# Minibinder variants against a hemerythrin HHE cation binding region

The target is the hemerythrin HHE cation binding region from Rhodocyclales.

Target sequence: MRIRWSSDLETGIRAIDLQHEELIGMLNELDAAYSGGCEQFVLDSVLQRLGAYAEFHFGTEESLMATLPRSEQHAEEHLRQHRGFIEQLSRMRAASSQDAPQTMGILIDFLNEWLYEHILKSDRNLGALLNQKTANSRTQKM

Starting binder sequence: MSPLGRREWERRVREIQAREFFPTLYEFYLEALDYIQELGDVDAELTKARLKAAYELFIRKYLAWQ

In silico complex, binder last:
């Protein structure tokens, strides 16, 4: 359930990989606080930090995606995934305020599953496209 | 100092505090800027401006928590 950082998650784009490690660290902090029985206001504080950092991270990826040809089909799907995550997180945070112990566990499961799938599929594909762009740029500069 | 000047000062103080609380945030933002510059794209300045907007939005949201 908890994501463990490994080379299988690497996109090959240093900025993206560094931010992914930070997000996974924040998620693990949330999970540890929840498992340790921390009060709701502590959990909410960690979760708010994680949500804001995720938006910054998505902004980084979206800025980099803008350097790719507009005909790339996955760009629009990737953007929809980012917006859908933010909207779903907002809904689940509102719901968690009424039954915090059980609902927070469901929210943490959602975060782990969503981030793992997103990194493995969409972000690694973005990384592959960006790495191909970098290789082409170096060849053309010669 | 005007009320607008005081509010701007208070926001800048909170921005500095956010960078201290999230020390890797600024470092990882700079790493992304460097990557964009190394791409050598004709739209590099626009791309960096988009990233700067994302960074500033995060800082603004962090200030709203305080």
């Amino acid at each position: 359930m908890r994501i463990r950082w490994s080379s299988d998650l690497e996109t090959g784009i240093r900025a993206i990989d560094l931010q992914h490690e930070e997000l996974i660290g924040m998620l693990n902090e949330l999970d540890a606080a929840y498992s340790g029985g921390c009060e709701q206001f502590v959990l909410d504080s960690v979760l708010q930090r994680l949500g804001a950092y995720a938006e910054f991270h998505f902004g980084t990826e979206e800025s980099l995606m803008a350097t790719l040809p507009r005909s790339e089909q996955h760009a629009e799907e990737h953007l929809r995934q980012h917006r859908g995550f933010i909207e779903q997180l907002s809904r689940m945070r509102a719901a968690s305020s009424q039954d915090a112990p059980q609902t927070m566990g469901i929210l943490i499961d959602f975060l782990n599953e969503w981030l793992y799938e997103h990194i493995l599929k969409s972000d690694r594909n973005l990384g592959a496209l960006l790495n191909q762009k970098t290789a082409n740029s170096r060849t053309q500069k010669m | 100092m005007s009320p607008l000047g005081r509010r701007e000062w208070e926001r800048r103080v909170r921005e500095i505090q956010a960078r201290e609380f999230f020390p890797t945030l600024y470092e990882f933002y700079l790493e992304a800027l460097d990557y964009i510059q190394e791409l050598g794209d004709v739209d590099a300045e626009l791309t960096k401006a988009r990233l700067k907007a994302a960074y500033e939005l995060f800082i603004r949201k962090y200030l709203a928590w305080q």

All structures and effects on binding described here come from calculation, and none has been measured.

## 1. K61Y

With K61Y, predicted binding is greatly reduced relative to the starting design, which remains the baseline. Binder Lys61, on helix 2, lies against target Glu55 and forms a salt bridge with it. The candidate cannot be placed reliably on the target, so the contacts of Tyr61 are unknown. Losing the charge pair and adding a rigid ring are both plausible causes.

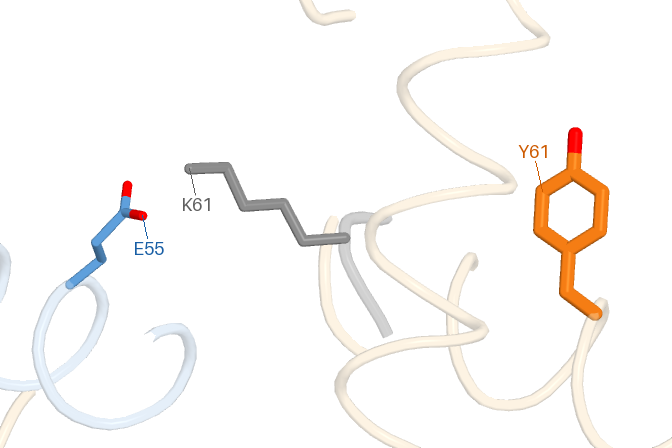
K61Y near target Glu55, with the candidate overlaid on the baseline pose, the old side chain in gray, the new one in orange and target residues in blue. Each close-up shows one of several predicted models, with close polar atoms joined by dashes; the text goes by what most predictions agree on, which may be fewer bonds.

## 2. F22A and A54G

The calculation strongly disfavors F22A combined with A54G. In the baseline, binder Phe22 on helix 1 rests on target Met26 and Arg49, while binder Ala54 on helix 2 meets target Gly59. The candidate has no dependable binding mode. Both substitutions remove nonpolar surface, and glycine tends to destabilize a helix, but their effects cannot be separated here.

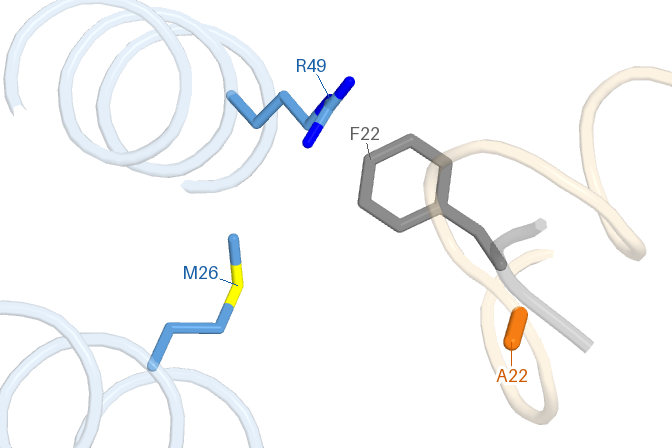
F22A beside target Met26 and Arg49.

## 3. F58D

F58D is predicted to impair binding severely. Binder Phe58, on helix 2, covers a largely nonpolar patch formed by target Ala52, Tyr53 and Phe56. With aspartate there, no convincing complex emerges, possibly because burying a carboxylate on this patch strips it of water without supplying an opposite charge.

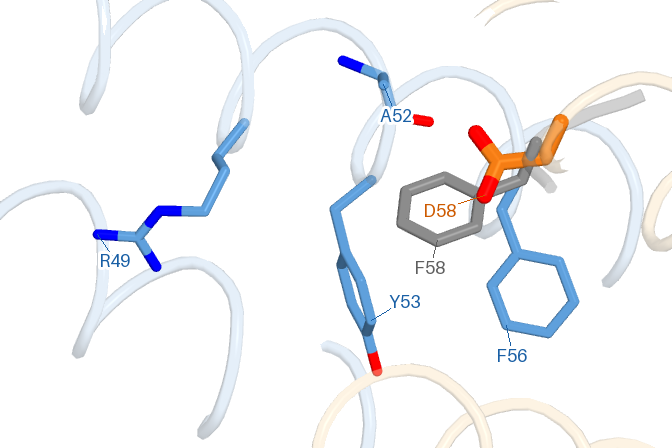
F58D overlaid on the baseline pose, with target Arg49, Ala52, Tyr53 and Phe56.

## 4. L39F

L39F is expected to hurt binding. Binder Leu39, late in helix 1, touches target Thr67 and Lys133, whereas the phenylalanine leans on target Thr134. Binder Tyr35 gains a hydrogen bond to the backbone of target Leu130, but binder Ala54 and Lys61 lose their packing against target Gly59 and Glu55, respectively. The larger ring may shift the binder at the expense of helix 2.

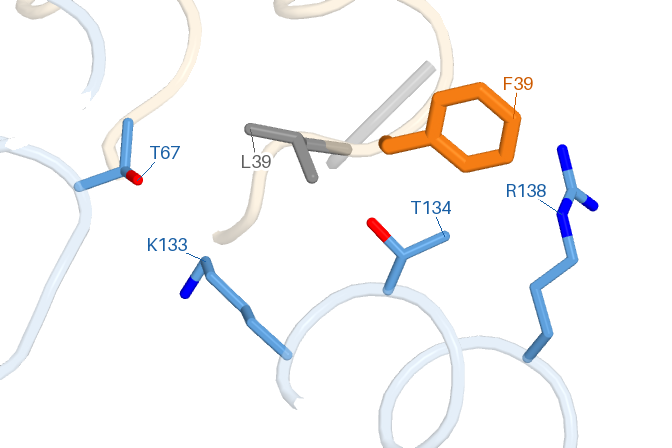
L39F among target Thr67, Lys133, Thr134 and Arg138.

## 5. L57E

Predicted binding is essentially unchanged by L57E, and the substitution is not kept. Binder Leu57, on helix 2, only grazes target Glu55, and the glutamate finds no lasting partner. A hydrogen bond from binder Tyr35 to target Thr134 disappears at little apparent cost. Position 57 seems peripheral to the interface.

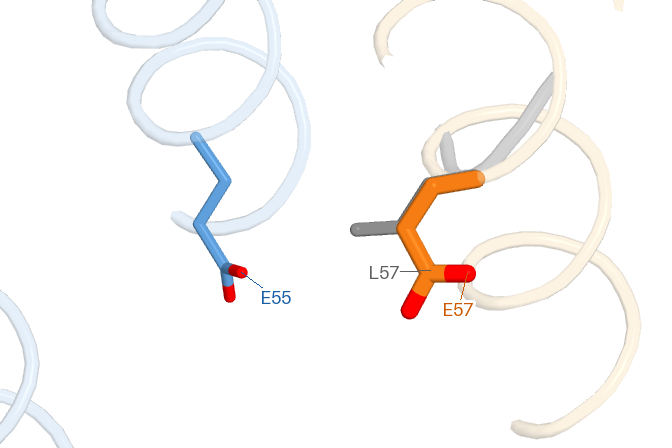
L57E near target Glu55.

## 6. F22D and L51F

Together, F22D and L51F sharply reduce predicted binding. In the baseline, binder Phe22 contacts target Met26 and Arg49, while binder Leu51, on helix 2, sits against target Thr60 and shares a backbone hydrogen bond with target Ser63. The candidate's placement is too uncertain to assign contacts. The new charge at 22, the extra bulk at 51 or both could be responsible.

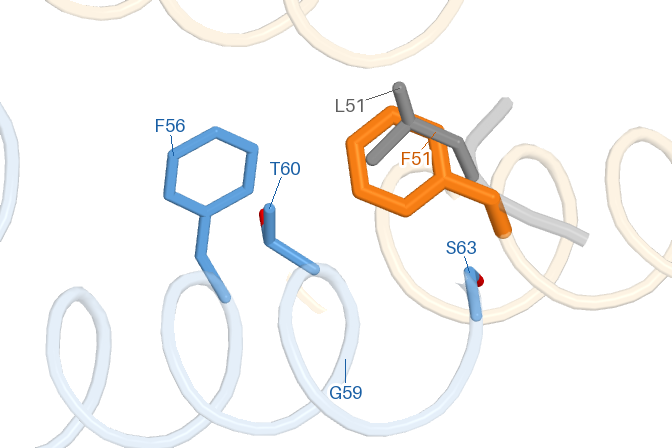
L51F with target Phe56, Gly59, Thr60 and Ser63.

## 7. F28H

F28H is predicted to improve binding, and this candidate becomes the baseline. Binder Phe28, on helix 1, lies against target Leu18, Gln19 and Glu22. Histidine keeps those contacts and adds a hydrogen bond to target Tyr53. A flat ring bearing nitrogen atoms probably suits this partly polar site better than a hydrocarbon ring does. The gain comes even though binder Phe22 loses contact with target Arg49 and binder Tyr35 loses its hydrogen bond to target Thr134.

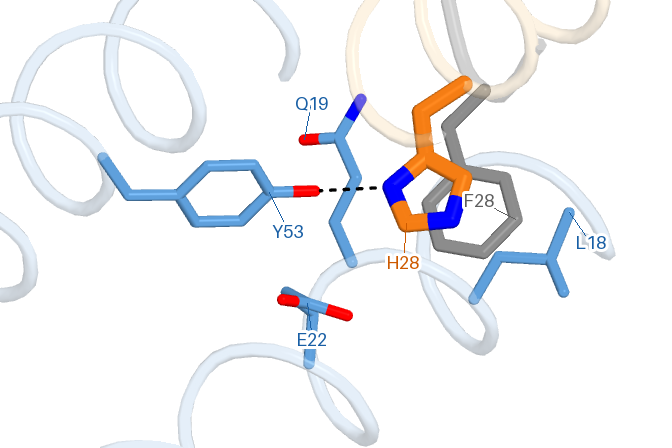
F28H among target Leu18, Gln19, Glu22 and Tyr53.

## 8. T47V and L51V

The pair T47V and L51V is favored by the calculation, so both join His28 in the baseline. On binder helix 2, Val47 meets target Ser63 and Thr67 as threonine does, with a methyl group in place of the hydroxyl. Binder Val51 only brushes target Phe56, Thr60 and Ser63, giving up the firmer packing and backbone hydrogen bond seen with leucine.

Elsewhere, binder Ala54 now reaches target Phe56, and binder Trp65 reaches target Asp44. A shorter side chain at 51 may let the helix settle differently, although neither substitution can be credited alone.

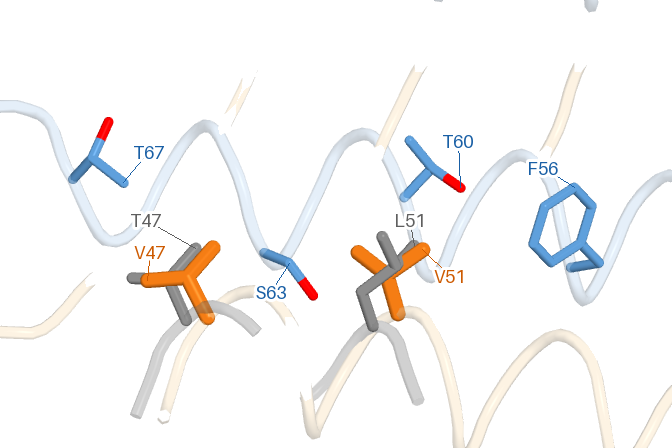
L51V and T47V facing target Phe56, Thr60, Ser63 and Thr67.

## 9. H28F and D41A

Combining H28F with D41A is expected to hurt binding badly. In this baseline, binder His28 contacts target Leu18 and Glu22, with its hydrogen bond now going to Glu22. Binder Asp41, in the loop between the helices, forms a salt bridge with target Lys133. The candidate lacks both polar groups and yields no trustworthy pose. Because the starting design docks with Phe28, the loss of Asp41 may well contribute, but it is not tested separately.

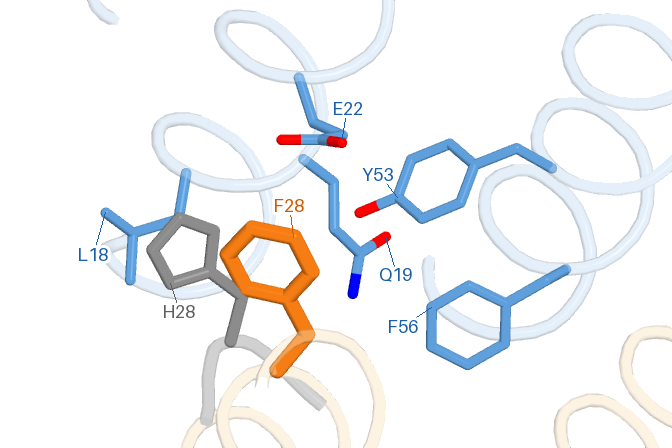
H28F with target Leu18, Gln19, Glu22, Tyr53 and Phe56.

## 10. L57R

L57R leaves predicted binding about the same, and the baseline keeps leucine. Neither side chain holds a consistent contact with the target, though binder Lys61 picks up packing against target Ala52. Tolerance of both glutamate and arginine suggests that binder position 57 mostly faces solvent.

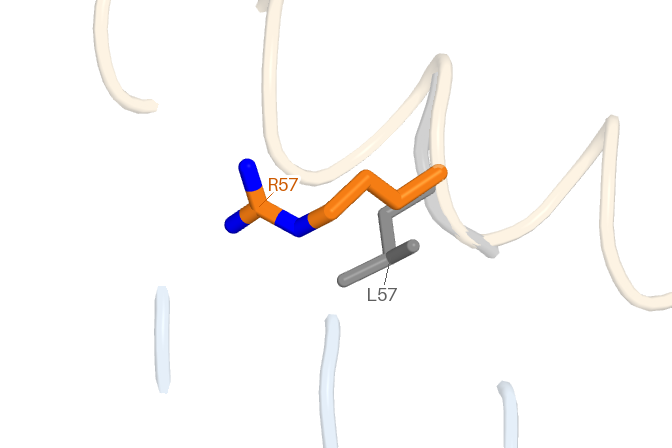
L57R, with no target residue near enough to draw.

## 11. Y35M

Predicted binding is much reduced by Y35M. Binder Tyr35, on helix 1, nestles against target Ile13 and Leu64, and methionine touches the same residues, so the contacts do not explain the drop. A broad, rigid ring may cover this hydrophobic spot better than a flexible chain.

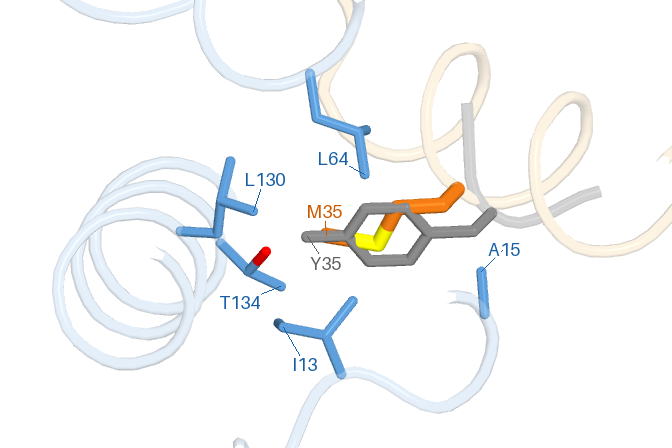
Y35M among target Ile13, Ala15, Leu64, Leu130 and Thr134.

## 12. F22L

The calculation is roughly indifferent to F22L, which is not carried forward. Binder Phe22 rests against target Arg49 in this baseline, whereas leucine makes no persistent contact. Binder Ala54 and Trp65 also lose touch with target Phe56 and Asp44, respectively. The ring at 22 thus appears dispensable here. Whether the position must stay large and nonpolar is unresolved, since alanine and aspartate appear only in double substitutions.

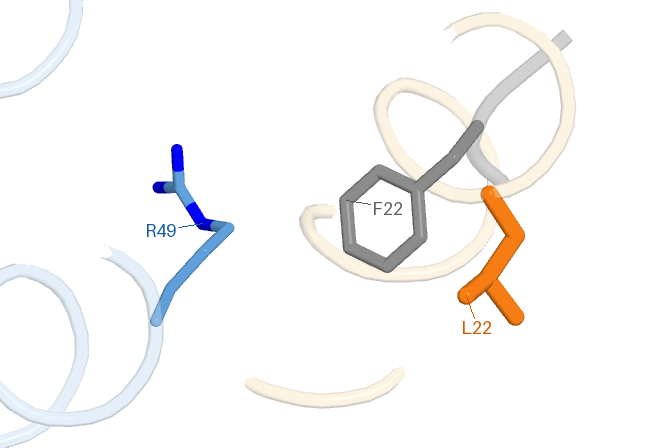
F22L near target Arg49.

## 13. L39D

L39D is heavily disfavored by the calculation. Binder Leu39 lies along target Lys133 in the baseline. Although aspartate could in principle pair with that lysine, the candidate settles into no reliable arrangement. Taken with L39F, this suggests that the site prefers a medium-sized aliphatic group, perhaps to match the hydrocarbon part of the lysine.

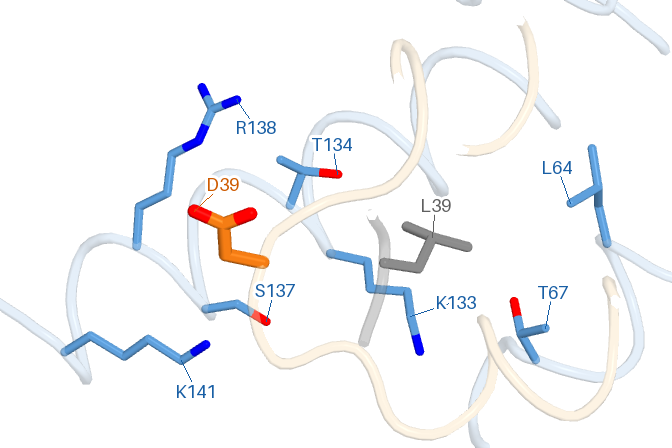
L39D overlaid on the baseline pose, with target residues including Leu64, Thr67, Lys133 and Thr134.

## 14. Y29A

Y29A is predicted to impair binding by a wide margin. Binder Tyr29, on helix 1, contacts target Phe56. Alanine still touches that ring, but a methyl group presumably covers far less of it. Binder Val42 gains contact with target Thr67, while binder Trp65 parts from target Asp44. Keeping a contact partner does not guarantee keeping the value of the contact.

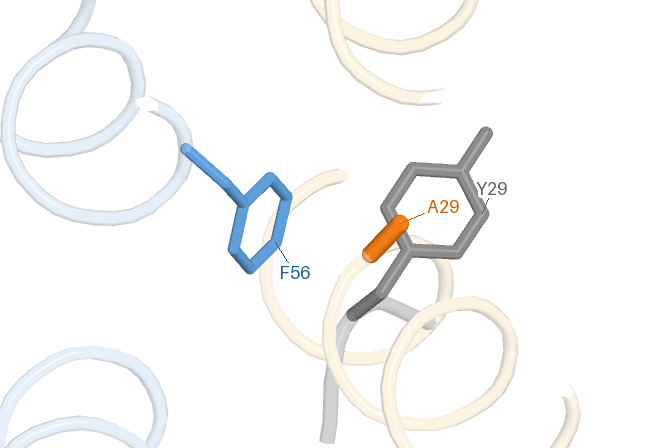
Y29A beside target Phe56.

## 15. F58S

Predicted binding is greatly improved by F58S, which enters the baseline. Where binder Phe58 covers target Ala52, Tyr53 and Phe56, serine hydrogen-bonds to the backbone of Ala52 and still touches Phe56. On helix 1, binder Gln17 gains packing against target Val46 and a hydrogen bond to target Arg49, which binder Glu20 now also contacts. Binder Trp65 loses contact with target Ser45.

The bulky ring may hold the partners apart, so that a small, neutral residue allows a closer fit. Aspartate is also smaller than phenylalanine, which points to charge as the problem with F58D, although that candidate comes from an earlier baseline.

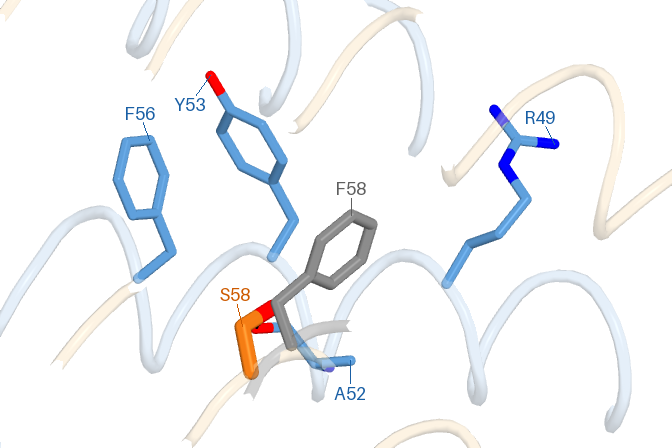
F58S with target Arg49, Ala52, Tyr53 and Phe56.

## 16. R6Y

R6Y reduces predicted binding, and the baseline stands. Binder Arg6, early in helix 1, forms a salt bridge with Glu39 in a target loop, while tyrosine has no stable partner. Binder Trp9 also loses its packing against target Glu39, Phe41 and Val42, suggesting that the charge pair anchors this end of the helix. Binder Phe22 gains contacts with target Arg49 and Tyr53, and binder Thr24 hydrogen-bonds to target Glu22, but these apparently do not compensate.

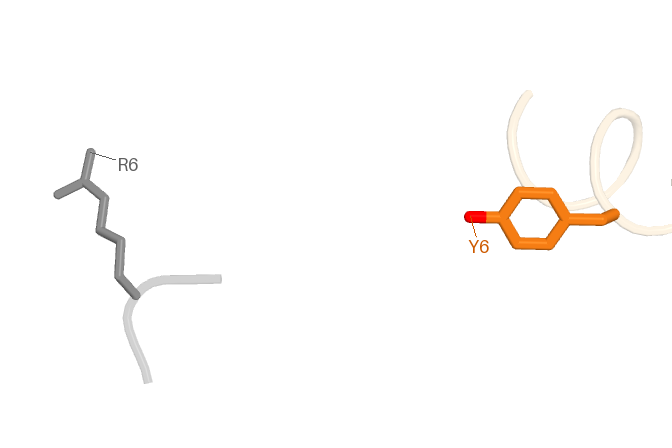
R6Y, with the baseline binder overlaid on the candidate's pose and no target residue near enough to draw.

## The best design and what the predictions favor

The best design carries F28H, T47V, L51V and F58S. Its predicted binding is far better than that of the starting design, and its interface is modelled with confidence.

Final binder sequence: MSPLGRREWERRVREIQAREFFPTLYEHYLEALDYIQELGDVDAELVKARVKAAYELSIRKYLAWQ

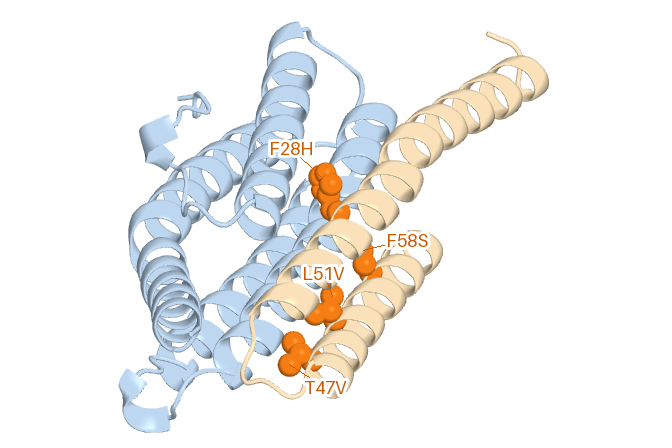
The final complex, with the target in pale blue, the binder in pale orange and the side chains that differ from the start as orange spheres.

On binder helix 1, the predictions favor aromatic side chains at 29 and 35, the first against target Phe56 and the second against target Ile13 and Leu64. They also favor a hydrogen-bonding histidine at 28 near target Glu22 and Tyr53, arginine at 6 opposite target Glu39, and leucine at 39. On helix 2, they prefer a small, neutral hydrogen-bond donor at 58 beside the backbone of target Ala52, valines at 47 and 51 as a pair, and lysine at 61 next to target Glu55.

Binder Trp9, Gln17, Phe21, Leu25, Glu31, Tyr55, Tyr62 and Trp65 also line the modelled interface, but no candidate tests them. Binder position 57 accepts either charge, and 22 accepts leucine.

The calculations argue against aspartate at binder positions 39 and 58, phenylalanine at 39, removing the rings at 29 or 35, and exchanging the basic residues at 6 or 61 for tyrosine. F22A, F22D, D41A, L51F and A54G are also best avoided, though the evidence against them comes only from paired substitutions.